Designing a small helical binder for an HK97 gp10 family phage protein

The site on this alphaproteobacterial phage protein mixes hydrophobic helix faces with many lysines and arginines and a loop bearing a tyrosine. A binder has to cover the greasy patches without burying charged groups that lack a partner.

Target sequence: MVDGIKALEKRLTKTIPEAIRKAASDAMEKGAQEVVDMMKRRVPRDTGELASTIGWTWGDAPKGSMVIGEVQNRKYNTMRIVIFAGSEKTRVGSRNQFQLARLLEFGTQEMGPKPFFFGSWRANKKRVRSRVTRAIREAIKRENGA

Starting binder, a 73-residue design with three helices: DRRRRRAALDRFMARLQERLAKEVAAHGGDKAAADSFFFLLMFVVSDDDDDDPDEQMEDAQDLFEDLIKLIKK

Computed backbone of the complex, before any changes:
Amino acid sequence: MVDGIKALEKRLTKTIPEAIRKAASDAMEKGAQEVVDMMKRRVPRDTGELASTIGWTWGDAPKGSMVIGEVQNRKYNTMRIVIFAGSEKTRVGSRNQFQLARLLEFGTQEMGPKPFFFGSWRANKKRVRSRVTRAIREAIKRENGA
Amino acid sequence: DRRRRRAALDRFMARLQERLAKEVAAHGGDKAAADSFFFLLMFVVSDDDDDDPDEQMEDAQDLFEDLIKLIKK
């Protein structure tokens, strides 16, 4: 009974087909994972657990992480994927005041930058966006033909 | 500069959101439905300063037109 009522309500209200939502979500996740994989390949290996902290999520990034996507998401406030590196366990300095991922990315007075994070995103971001747009358009065309 | 171009993108997206909401309402949808359709446009927008807002506006416009066809169906 409950499932039948929900199906009727869905038919009576103009809504986005689930196939389109899923196509968009799947393409975004695949793109995010490809970027994360590149970041993991480029991050210096002698940094212990840092590589294992690189990931993506639909929610909020781990506390203390370096992130892509946080600045603009609140203006549109619907759904966002964020890509992150680091956690509270990868902070360094005598008071744990520095995120190691950030020091590697931008360098210090004594260490030149070893970028792995923003450069990887820059190298892939246009391709990821094009893939997602194509997946959405193809899904819309299938629904329009149905 | 970049700040002006990003402000233009924000205004463009806000206009598309308004147009989507009107079209969804005209076809029996509610705010949640309108938000769902606008959510698809969010996939083509980036907050990265290195992204080209003009390309994003073009992609958003193209996708918006496809969504309008779907809504009118």
């Amino acid at each position: 009974m409950v499932d039948g009522i929900k199906a009727l309500e869905k038919r009576l209200t103009k809504t986005i087909p689930e196939a389109i939502r899923k196509a968009a979500s799947d393409a975004m996740e695949k793109g995010a994972q490809e970027v994360v994989d590149m970041m993991k390949r480029r991050v210096p290996r002698d940094t212990g657990e840092l590589a294992s902290t690189i990931g993506w999520t639909w929610g909020d990034a781990p506390k203390g992480s370096m992130v892509i996507g946080e600045v603009q998401n609140r203006k549109y406030n619907t759904m966002r994927i964020v890509i992150f590196a680091g956690s509270e366990k990868t902070r360094v300095g005598s008071r744990n005041q520095f995120q190691l991922a950030r020091l590697l990315e931008f360098g210090t007075q004594e260490m030149g930058p070893k970028p792995f994070f923003f450069g990887s995103w820059r190298a892939n971001k246009k391709r990821v966006r094009s893939r997602v747009t194509r997946a959405i358009r193809e899904a819309i065309k299938r629904e329009n033909g149905a | 500069d970049r700040r002006r171009r990003r402000a233009a993108l924000d205004r463009f997206m806000a206009r598309l959101q308004e147009r989507l909401a009107k079209e969804v309402a005209a076809h029996g949808g509610d705010k949640a439905a309108a938000d769902s359709f606008f959510f698809l446009l969010m996939f083509v927008v980036s907050d990265d300063d290195d992204d080209d807002p003009d390309e994003q506006m073009e992609d958003a416009q193209d996708l918006f037109e496809d969504l309008i066809k779907l809504i009118k169906k």

All structures and outcomes here come from computation, with no affinity measured. Each trial modifies the working design, the best so far, and swapped residues are always the binder's.

Trial 1. With A33E and M42W in helix 2 and D62E in helix 3, the binder likely ranks below the starting design, which stays in place. E33 adds target T13 to its packing, and the longer E62 forms a salt bridge with target R137. However, W42 leaves target Y76 for V71, and binder M13 also loses that tyrosine. Poorer coverage of the ring may outweigh the gains, though no swap is isolated.

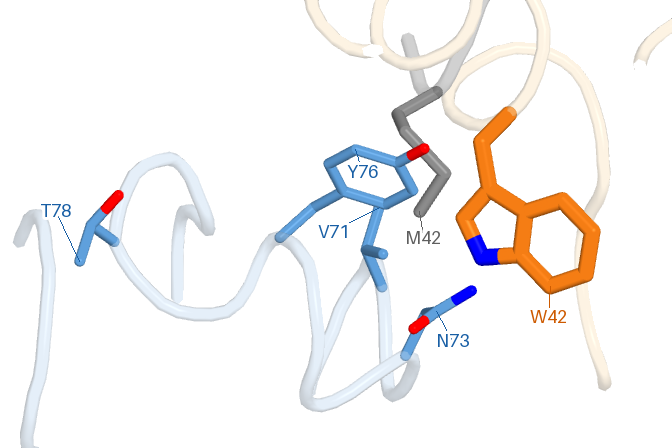
M42W near target V71, N73, Y76 and T78, with the old side chain gray, the new one orange and target residues blue. These views use one predicted model apiece and draw its polar contacts as dashes; the text goes by what most predictions agree on, which may be fewer bonds.

Trial 2. Versus the working design, F43L in helix 2 is predicted to bind about equally well and is not kept. Leucine loses target A24 but still packs against M28, V132 and I136. This hydrophobic patch apparently does not require an aromatic ring.

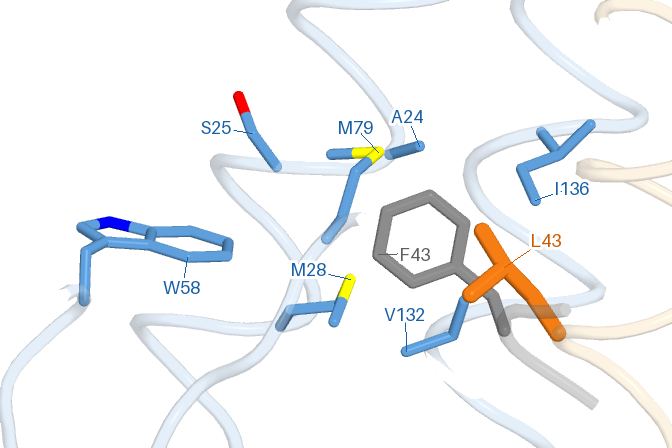
F43L among target A24, M28, V132 and I136.

Trial 3. Under S36E, F37L and F43L, all in helix 2, the modelled interface becomes stronger, and this is the new working design. E36 turns serine's hydrogen bond to target R21 into a salt bridge. As the pose shifts, L37 moves from target T15 and I16 to P17, and L43 lies against target M79 and I136. Since F43L alone is neutral, the gain probably involves the other swaps.

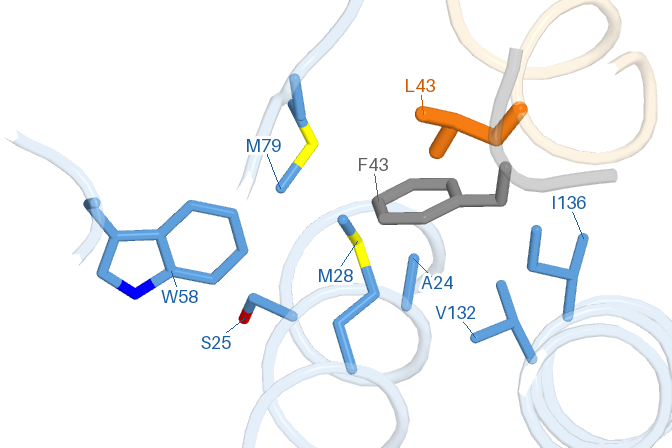
F43L with target M28, M79, V132 and I136 nearby.

Trial 4. With M42E in helix 2, the binder likely ranks below the working design, so methionine stays. Methionine packs against target Y76, whereas glutamate only grazes that loop. Carboxylates are costly to strip of water, and this one finds no compensating partner in this setting.

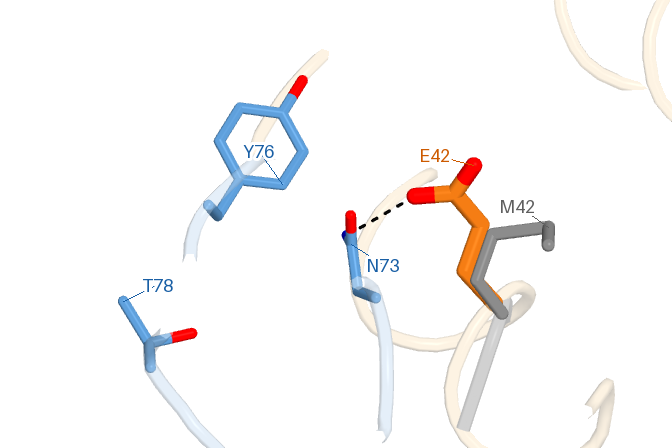
M42E beside target N73, Y76 and T78.

Trial 5. Versus the working design, F38M in helix 2 with S46Y and D47R in the following loop is expected to bind worse and is dropped. M38 gives up phenylalanine's contact with target Y76, and Y46 loses serine's packing on target R129. The pose shifts, with R47 now reaching target R129 and T133. Lost aromatic packing and added positive charge near a basic surface are both plausible costs.

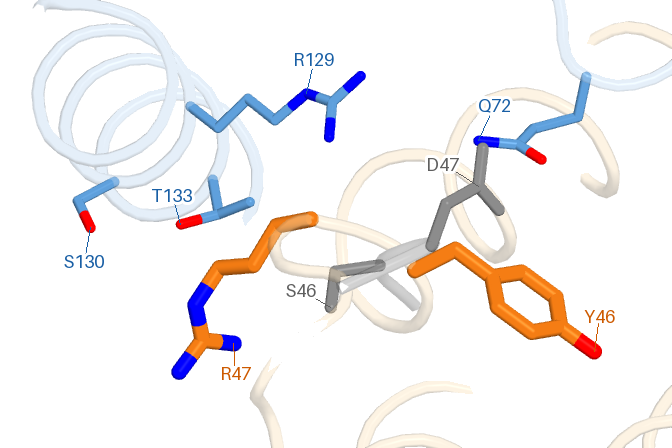
D47R and S46Y near target Q72, R129, S130 and T133, with the old binder laid onto the new pose.

Trial 6. Under D30G, just before helix 2, and F39E and M42E within it, the predicted interface strengthens, and all three carry forward. G30 makes a backbone hydrogen bond to target E9, which aspartate's like charge may have discouraged. E39 trades phenylalanine's broad packing on target Y76 through M79 for a salt bridge to R21 and hydrogen bonds to the target loop, while still touching Y76. Binder A33 and L37 settle against target L12. E42 again only grazes the loop, so its companions probably make up for a swap that loses alone.

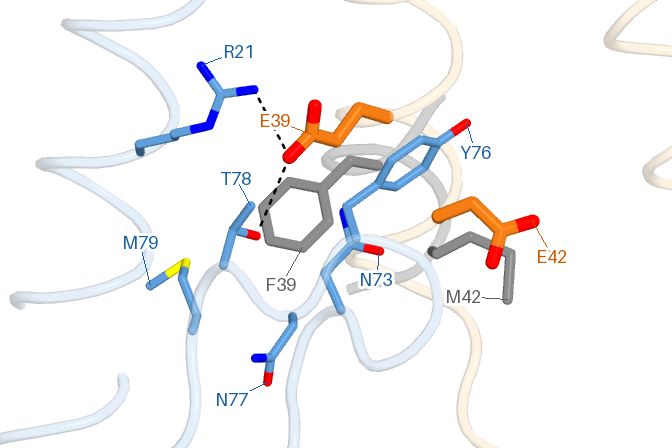
F39E and M42E near target R21, N73, Y76, T78 and M79.

Trial 7. With D47G in the loop after helix 2, the binder likely ranks alongside the working design, which is unchanged. The salt bridge to target R74 disappears, while binder D10 and M13 in helix 1 gain contact with target Y76. Either the bridge is worth little or the changes offset each other.

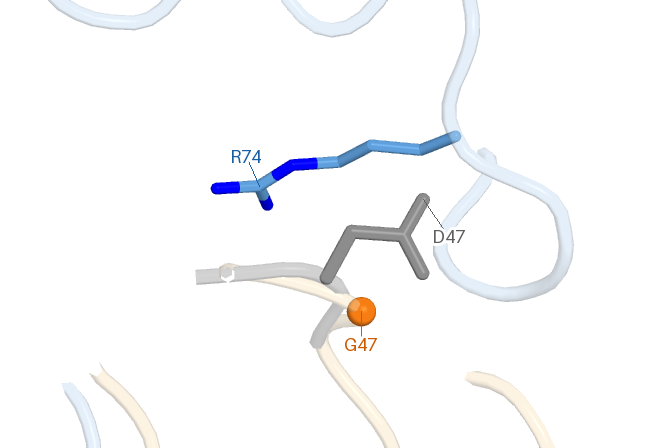
D47G beside target R74.

Trial 8. Versus the working design, D51V in the same loop is predicted to bind better and is adopted. Valine replaces a salt bridge to target R129 with packing, presumably against the arginine's hydrocarbon stem. It may also ease repulsion within this very acidic loop. Binder D10 and M13 engage target Y76, but they also do so in the neutral trial 7, so that is unlikely to be the whole explanation.

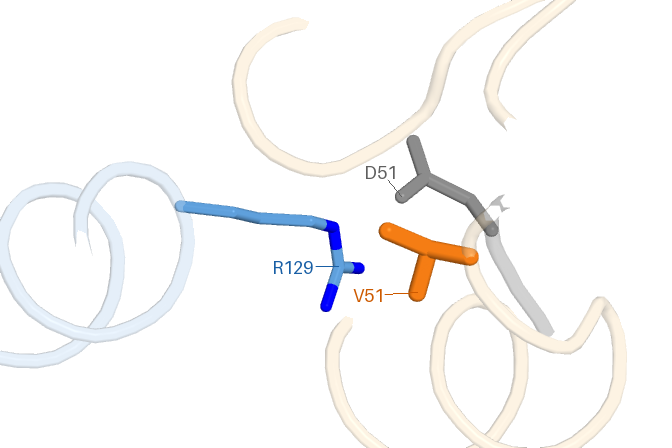
D51V beside target R129.

Trial 9. Under E39D in helix 2 and D59E and L67F in helix 3, the computed interface weakens, and the swaps are discarded. The shorter D39 loses the bridge to target R21 and rests against Y76, displacing or replacing binder D10 and M13 there. E59 preserves the bridge to target R129, and F67 adds target I20 to its contact with I140. Insufficient reach at 39 is a reasonable suspect.

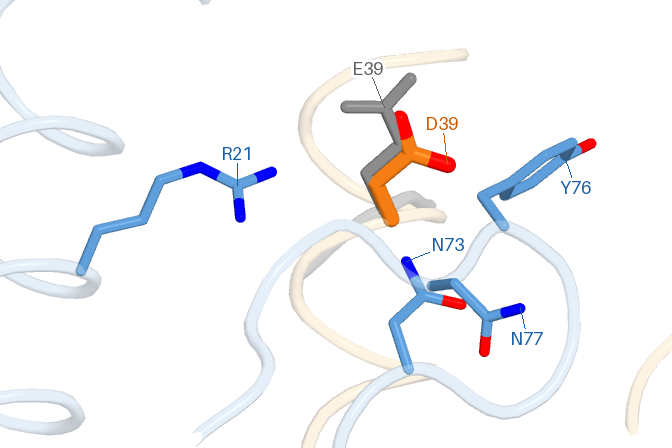
E39D near target R21, N73, Y76 and N77.

Trial 10. With L40I in helix 2 and D62G and L63V in helix 3, the binder likely ranks above the working design and replaces it. I40 keeps target I20 but releases P17 and R21. G62 exchanges a salt bridge to target R137 for a backbone hydrogen bond, and V63 moves from target I140 toward R137 while holding I136. Trimming helix 3 may let it sit closer, but credit belongs to the set.

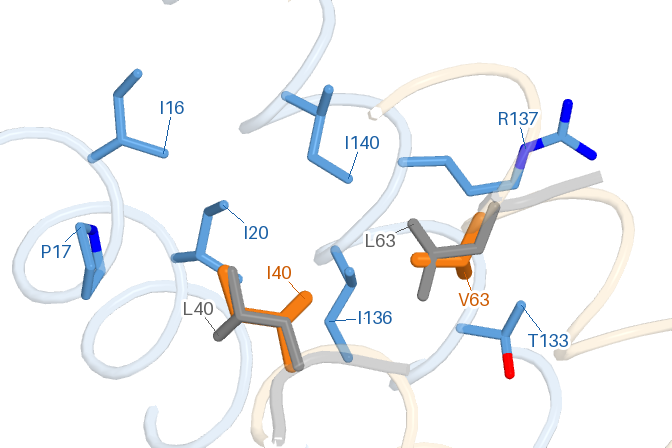
L40I and L63V near target I20, I136, R137 and I140.

Trial 11. Versus the working design, D10W in helix 1, D47Q in the loop and V63E in helix 3 are expected to bind far worse and are rejected. W10 packs against target Y76 but cannot keep aspartate's hydrogen bond to it. Q47 slips from target R74 and K75 to Q72 and N73. E63 hardly reaches target I136 and I140, and putting a charge beside those isoleucines is probably expensive.

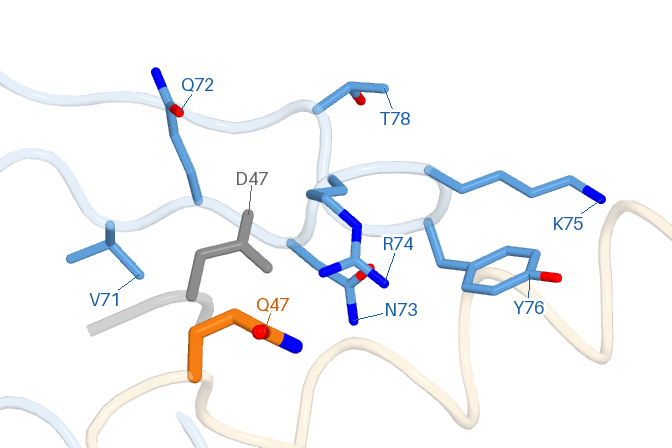
D47Q along the target loop, including Q72, N73, R74 and K75.

Trial 12. Under D10R in helix 1, A33V in helix 2 and D50S in the loop, the modelled interface becomes much weaker, so none is kept. R10 loses target K75 and Y76, plausibly through repulsion by the lysine. The bulkier V33 adds target T13, but binder G30 and L37 lose target E9 and L12, which hints at crowding. S50 reduces a salt bridge with target K125 to a hydrogen bond.

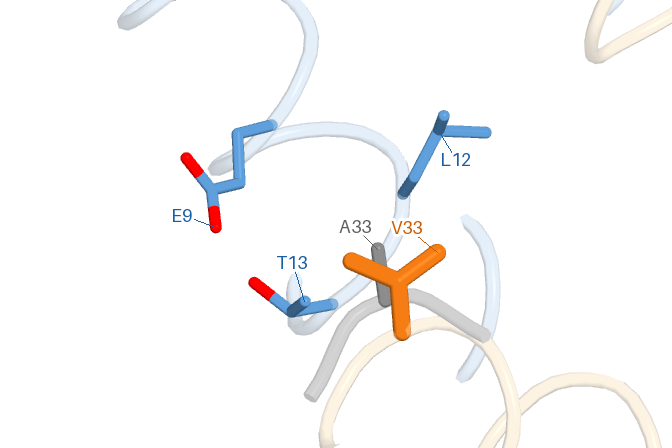
A33V near target E9, L12 and T13.

Trial 13. With G30K before helix 2 and E36D and E42L within it, the binder likely ranks below the working design, which stands. K30 packs against target E9 in place of glycine's backbone hydrogen bond. D36 loses target R21, echoing the shortened acid at 39. L42 retains target Y76 but gives up the hydrogen bond glutamate now makes to the target N77 backbone. Each swap removes a polar link, and any could contribute.

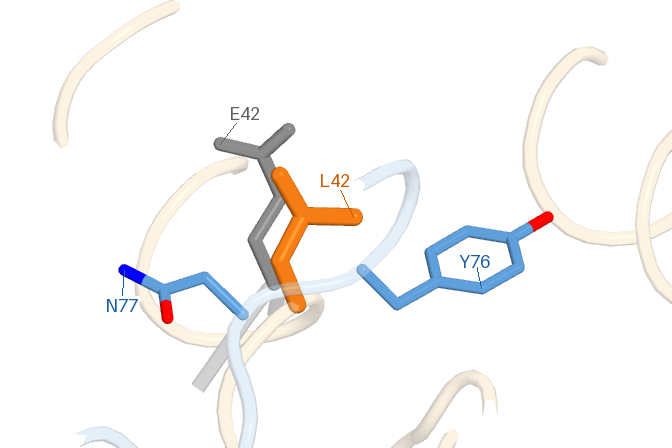
E42L beside target Y76 and N77.

Trial 14. Versus the working design, F64H in helix 3 is predicted to bind worse and is set aside. Neither side chain steadily contacts the target, so direct contacts cannot explain this. Binder D10 and M13 lose target Y76, perhaps because the more polar histidine disturbs the binder's own helix packing.

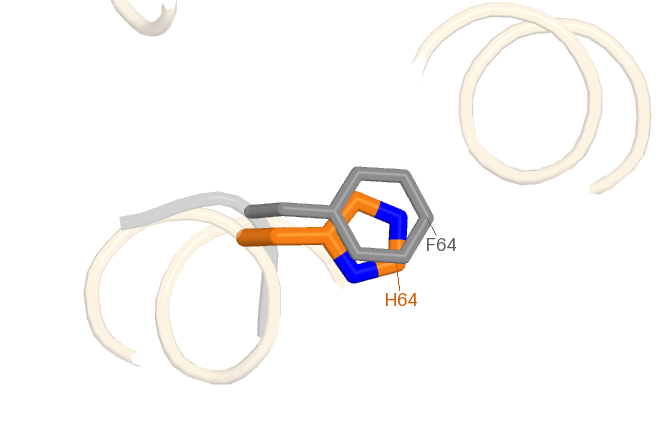
F64H, with no target residue close enough to be drawn.

Trial 15. Under E36A in helix 2, Q56E in helix 3 and the terminal K73R, the predicted interface is neither stronger nor weaker, and the working design remains. A36 forfeits the bridge to target R21, so that bridge looks dispensable here. Position 56 only brushes target R129 either way. R73 keeps target N144 and adds G145, but approaches the like charge of target R11.

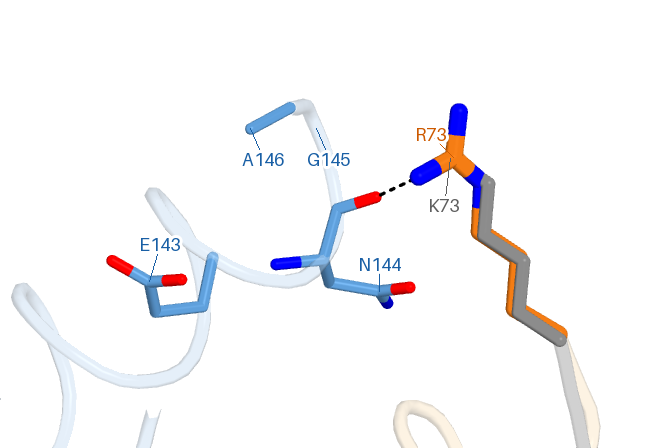
K73R near target E143, N144, G145 and A146.

Trial 16. With A32G in helix 2, D50S in the loop and the terminal K73F, the binder likely ranks alongside the working design, and the swaps are not taken up. Position 32 remains marginal, S50 again hydrogen-bonds to target K125, and F73 lets go of target N144. These contacts seem peripheral, which points to D10R or A33V as the main cost in trial 12.

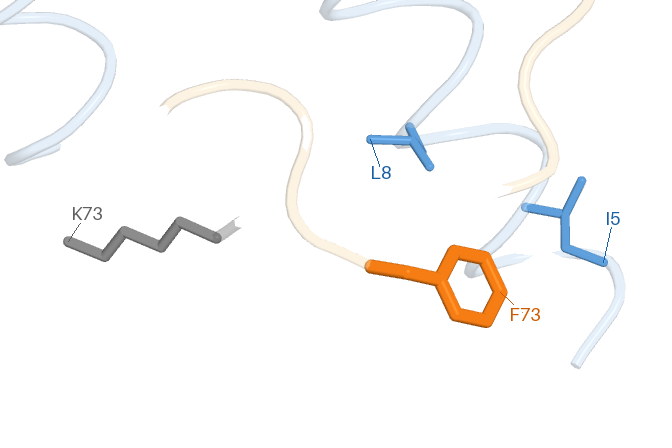
K73F near target I5 and L8, with the old binder laid onto the new pose.

The best design is the one from trial 10, carrying D30G, S36E, F37L, F39E, L40I, M42E, F43L, D51V, D62G and L63V. It is predicted to bind far better than the start, with a confidently modelled interface.

Final sequence: DRRRRRAALDRFMARLQERLAKEVAAHGGGKAAADELFEILELVVSDDDDVDPDEQMEDAQGVFEDLIKLIKK

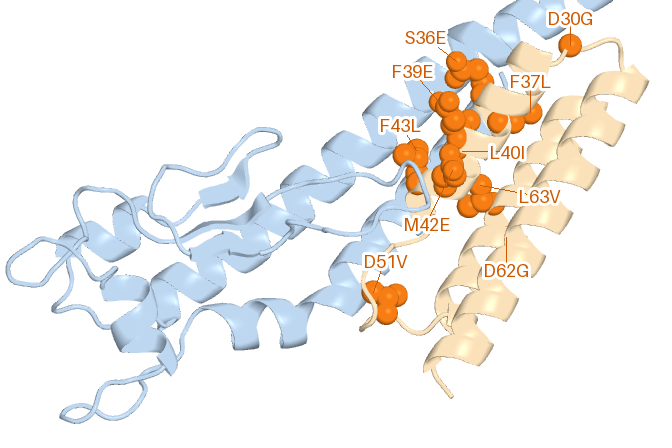
The final complex, with the target pale blue, the binder pale orange and side chains that differ from the start as orange spheres.

The predictions favor a hydrophobic center bordered by acids. Aliphatic side chains at binder 37, 40, 43, 63, 67 and 70 cover target L12, I16, I20, M79, I136 and I140. Around them, binder glutamates 36 and 39 reach target R21, and E55, D59 and D66 pair with target K126, R129 and R137. Binder D10, M13, E42 and V45 surround target Y76, although glutamate at 42 is favored only alongside other swaps.

The models also favor small residues at binder 30, 33 and 62, valine over aspartate at 51, and phenylalanine over histidine at 64. They argue against a charge at 63, arginine or tryptophan at 10, and shortening the acids near target R21 to aspartate, though these warnings come from grouped swaps. An available salt bridge is not automatically the best choice here, since the one isolated swap that improves the prediction gives one up for packing.